User: The target is an AlpA family phage regulatory protein from Burkholderiaceae: MATKVAIAQPAGGASLPTPEALPADGFTRWSGLKAFVPFSRETLRKRELEGRFPRRVHLGSARCAAWPNREIHRWLSDPAGYRAPEAA

The starting antibody Fv, numbered sequentially along each chain, is: VH: EVQLVESGGGLVKPGGSLRLSCAASGYTFSSYGIHWVRQAPGKGLEWIGYIMVFADIAHYNEKFKTRFTISVDKAKNSAYLQMNSLRAEDTAVYYCTRFDFSLIALDYWGQGTLVTVSS VL: DIQMTQSPSSLSASVGDRVTITCRASEDIDNRLAWYQQKPGKVPKLLIYDASSLQTGVPSRFSGTGSGTDYTLTISSLQPEDVATYFCQQLNAFSSTFGQGTKLEIK

Model: All structures and binding effects here are predictions from modelled interfaces, not measurements.

User: What happens with heavy T28->Q and light R32->Y?

Model: The pair is predicted to bind far worse, and no reliable pose emerges. Heavy T28 only grazes target T18, but light R32 lies against target K34 and hydrogen-bonds to its backbone. Tyrosine lacks arginine's flexible reach and multiple donors, making it the likelier cause.

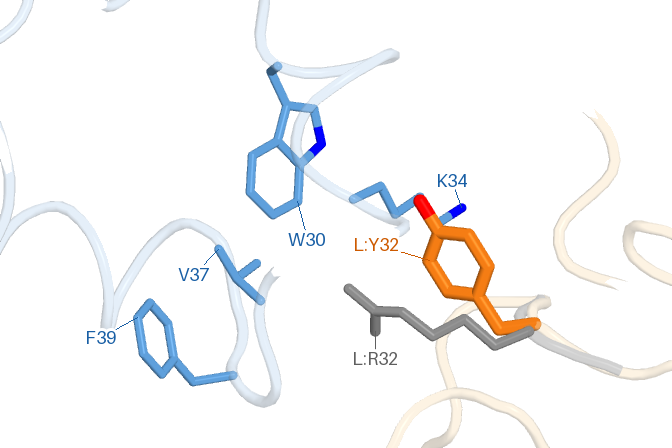
Light R32->Y overlaid on the earlier pose near target W30, K34, V37 and F39, with the old side chain gray, the new one orange and target residues blue. Only one of the repeated predictions is pictured each time, with dashes for its possible hydrogen bonds; a bond that most other predictions lack is treated as absent in the text.

User: What about heavy S31->N with light N31->D?

Model: Computed binding goes up. Heavy S31 hydrogen-bonds to the backbone of target P19, while the longer asparagine reaches the backbone of T18 as well. Light 31 barely meets target K34 either way, though a negative charge may suit that lysine. Either could contribute, and both enter the working design.

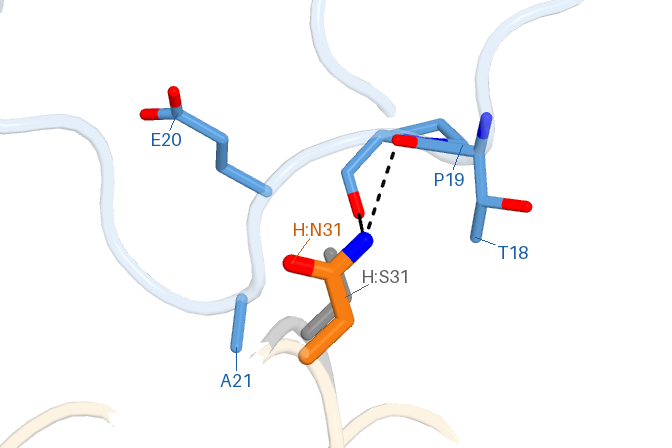
Heavy S31->N beside target T18, P19, E20 and A21.

User: And heavy S102->R with light F94->H?

Model: This is computed to be highly unfavorable, with no dependable pose. Heavy S102 has no steady contact to lose, whereas light F94 rests on target P38, W75 and P79. Histidine may be too polar for that patch, or arginine may crowd the interface.

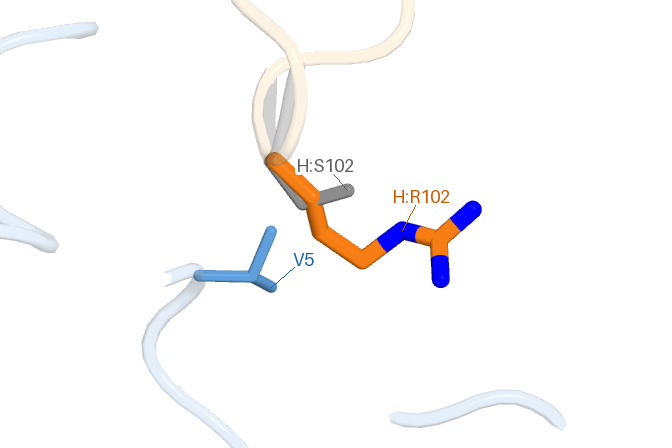
Heavy S102->R overlaid on the earlier pose near target V5.

User: How do heavy F101->E and light D31->W fare?

Model: The variant is expected to be a much weaker binder, and its placement is uncertain. Heavy F101 covers target A21, A35 and F36, a nonpolar surface where glutamate's charge would probably be costly to bury. Tryptophan also adds bulk near target K34, which light D31 only brushes.

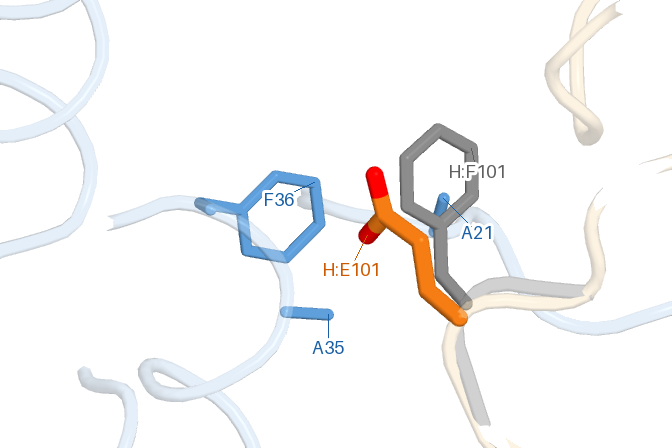
Heavy F101->E overlaid on the earlier pose near target A21, A35 and F36.

User: What do heavy F54->S and light F94->W do?

Model: Computed binding drops sharply. Heavy F54 nestles against target A21, L22, F36, H73 and L76, while serine merely skims P17, T18 and P19. Heavy M52 and I57 also lose target L76. Light W94 keeps the contacts of the phenylalanine it replaces, which points toward the missing heavy-chain ring as the problem.

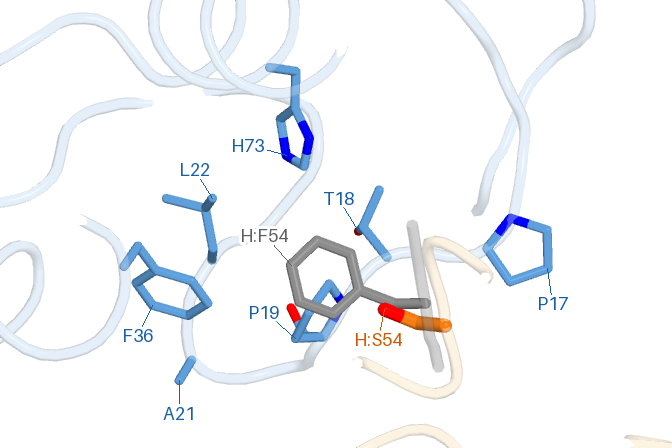
Heavy F54->S with target P17, T18, P19, A21, L22, F36 and H73.

User: Suppose the mutations are heavy F54->V and heavy S102->W?

Model: They are predicted to bind much worse, leaving no trustworthy pose. Valine is nonpolar but probably too short to span the patch around target F36 and H73 as heavy F54 does. Tryptophan could also be too large where heavy S102 makes no lasting contact.

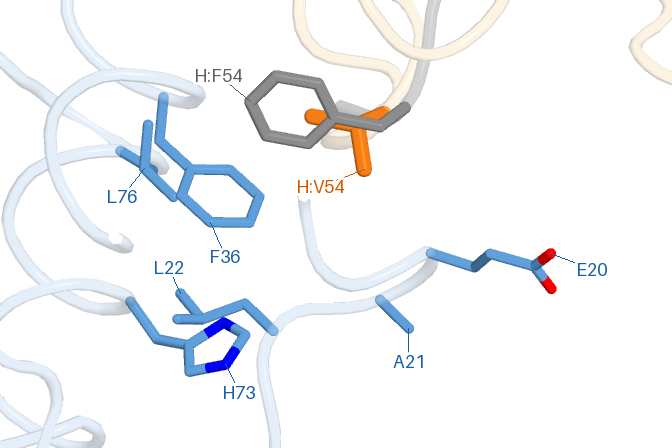
Heavy F54->V with target E20, A21, L22, F36, H73 and L76.

User: What comes of heavy Y32->H and light R32->T?

Model: Computed binding falls steeply, and the complex has no clear arrangement. Heavy Y32 hardly reaches target T18. In the working design, light R32 hydrogen-bonds to the backbone of target K34, V37 and F39, a network that short threonine is unlikely to reproduce.

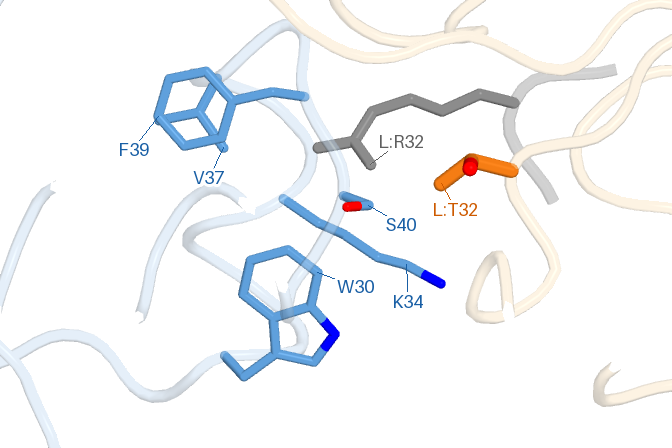
Light R32->T with target W30, K34, V37, F39 and S40.

User: How about heavy F99->Y and light N92->L?

Model: This variant is expected to be a stronger binder. Light 92 sits on target P38 before and after, and leucine plausibly suits the nonpolar proline ring better. Heavy 99 goes from no steady contact to grazing target A35. Elsewhere, light D30 gains a hydrogen bond to target W30, light A93 forms a backbone-to-backbone bond with V37, and light F94 reaches L76. The pair shares the credit and joins the working design.

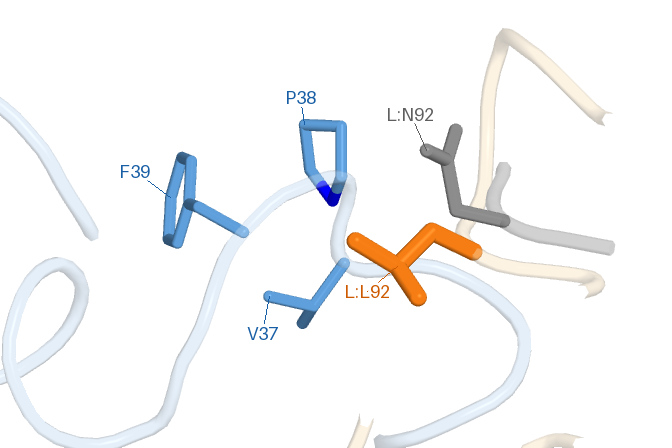
Light N92->L beside target V37, P38 and F39.

User: What is the effect of heavy I104->L with light D30->R?

Model: It is computed to be strongly unfavorable, and no convincing pose remains. Light D30 hydrogen-bonds to target W30 and, through its own backbone, to K34. Arginine would put a long, positive side chain near target K34 and R41, where repulsion is plausible. Leucine's different branching may also disturb the fit heavy I104 has against target K34 and A35.

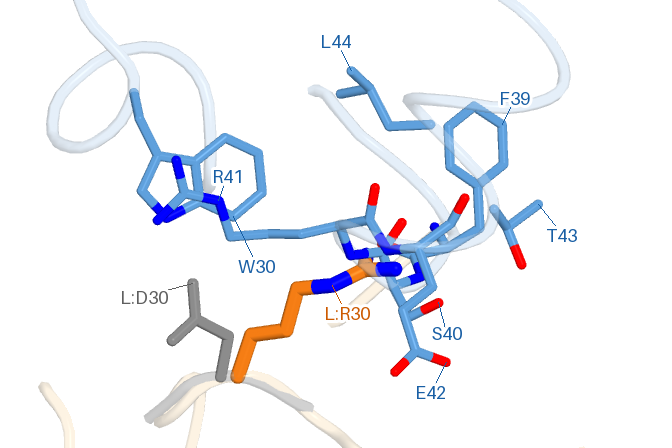
Light D30->R overlaid on the earlier pose near target W30, F39, S40, R41, E42, T43 and L44.

User: And heavy F54->D with light F94->L?

Model: Predicted binding is far worse, with the pose unresolved. Aspartate brings a charge to the largely nonpolar site of heavy F54, at target A21, L22, F36 and H73. Leucine offers less surface than light F94 to target P38, W75, L76 and P79. Losing either ring could be responsible.

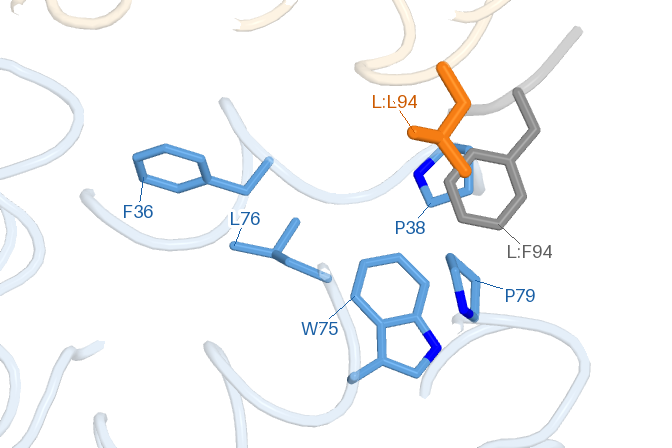
Light F94->L with target F36, P38, W75, L76 and P79.

User: What happens with heavy G33->A and light D28->N?

Model: The pair is predicted to bind better, and the working design takes both. Direct contacts don't explain it: heavy 33 still has no steady partner, and light 28 still just brushes target S40. Heavy N31 now lies against target E20 and bonds to its backbone instead of T18's. Heavy F54 trades target A21 for P19, and heavy M52 loses F36. Alanine might stiffen its loop, but that is conjecture.

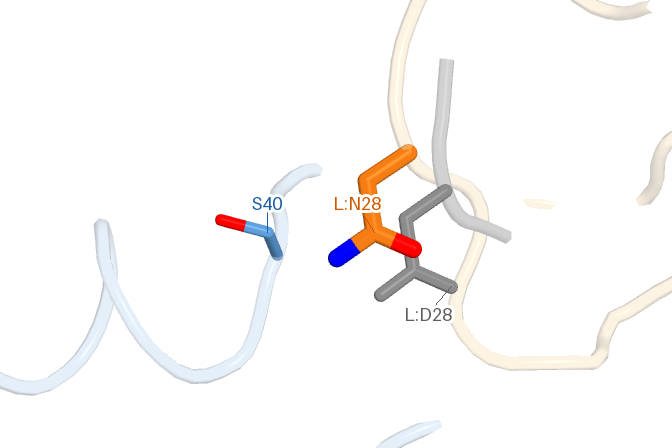
Light D28->N beside target S40.

User: How do heavy N31->S and light A93->I turn out?

Model: Computed binding goes down a long way, with no credible pose. Serine may forfeit heavy N31's hold on target E20, but the starting design accommodates it. Suspicion therefore falls more on isoleucine. Light A93 sits against target F36 and V37, close enough for a backbone bond with V37, so a branched side chain may not fit.

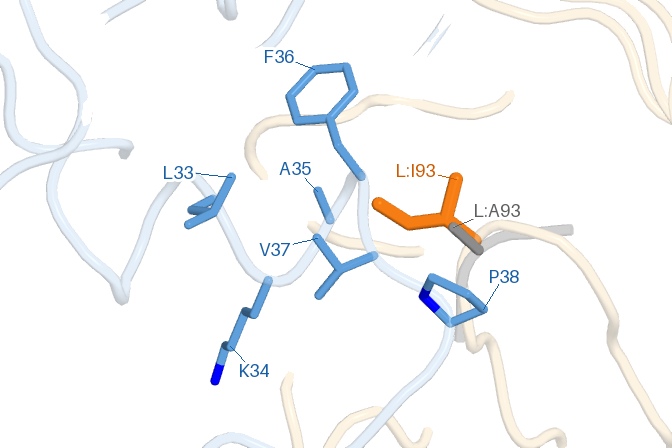
Light A93->I overlaid on the earlier pose near target L33, K34, A35, F36, V37 and P38.

User: What about light R32->Y together with light A93->G?

Model: A much weaker binder is expected, and its position on the target is unclear. Tyrosine probably cannot replace light R32's bonds to the backbone of target K34, V37 and F39. Glycine removes the methyl group that meets target F36 and V37, and may loosen the loop.

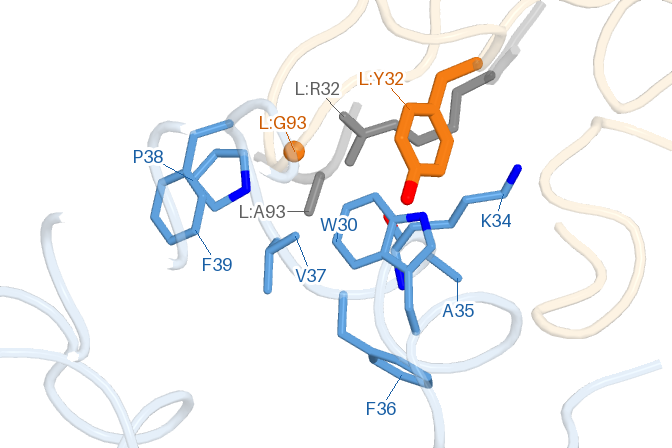
Light R32->Y and A93->G overlaid on the earlier pose near target W30, K34, A35, F36, V37, P38 and F39.

User: What do heavy N31->K and light L92->F give?

Model: The combination is computed to be very unfavorable. Lysine loses heavy N31's backbone bond to target E20 and only skims P19, E20 and A21. Light F92 adds target F39 to the P38 contact, but the pose shifts, and light D30 loses its packing on target W30 and its hydrogen bonds with K34 and R41. The larger ring may gain local contact at its neighbors' expense.

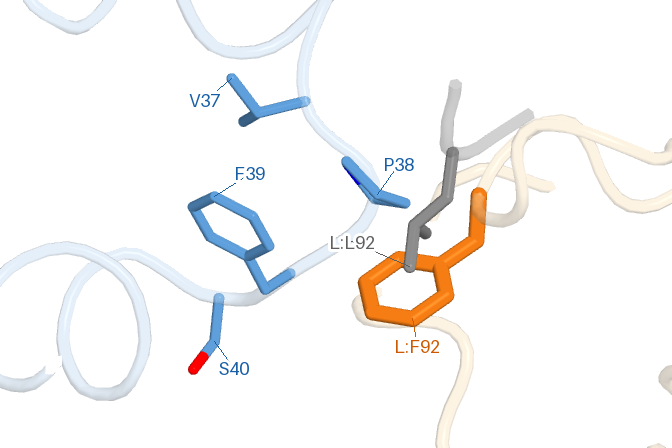
Light L92->F beside target V37, P38, F39 and S40.

User: And heavy I104->V with light F94->H?

Model: These are predicted to bind far worse, without a reliable pose. Valine shortens the side chain resting on target K34 and A35, and histidine again brings polarity to target P38, W75, L76 and P79. Both rounds containing light H94 fare badly, which implicates it without isolating it.

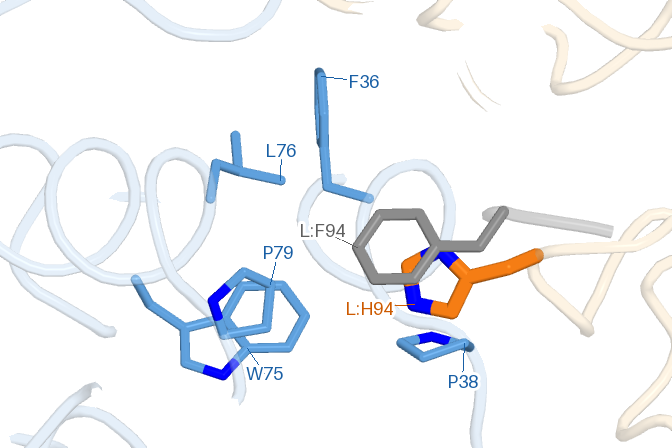
Light F94->H overlaid on the earlier pose near target F36, P38, W75, L76 and P79.

User: Which design is best overall?

Model: It is the working design with heavy S31->N, G33->A and F99->Y, plus light D28->N, N31->D and N92->L. It is predicted to bind far better than the start, with a confidently modelled interface.

Its sequence is: VH: EVQLVESGGGLVKPGGSLRLSCAASGYTFSNYAIHWVRQAPGKGLEWIGYIMVFADIAHYNEKFKTRFTISVDKAKNSAYLQMNSLRAEDTAVYYCTRYDFSLIALDYWGQGTLVTVSS VL: DIQMTQSPSSLSASVGDRVTITCRASENIDDRLAWYQQKPGKVPKLLIYDASSLQTGVPSRFSGTGSGTDYTLTISSLQPEDVATYFCQQLLAFSSTFGQGTKLEIK

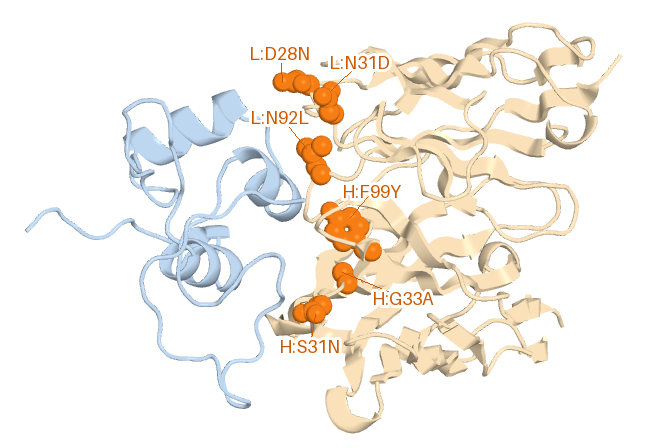
The whole final complex, with the target pale blue, the binder pale orange and side chains that differ from the start as orange spheres.

User: What does this target want from a binder?

Model: The predictions favor aromatic rings on its nonpolar patches: heavy F54 on target P19, F36 and H73, heavy F101 on A21, A35 and F36, and light F94 on P38, W75, L76 and P79. Aliphatic side chains fill in around them, with heavy M52 on target L76, heavy I104 on K34 and A35, light L92 on P38, and small light A93 against F36 and V37.

They also favor polar partners for exposed backbone: light R32 for target K34, V37 and F39, light D30 for R41, and heavy N31 for E20. Light D50 supplies a salt bridge to target K34.

Since mutations come in pairs, individual effects remain inferences. Still, the predictions argue against shrinking the aromatic anchors or making them polar, replacing light R32, reversing the charge at light 30, resizing light A93, reshaping heavy I104, or adding bulk at heavy 102. The computed gains come from modest changes around the anchors that leave those residues in place.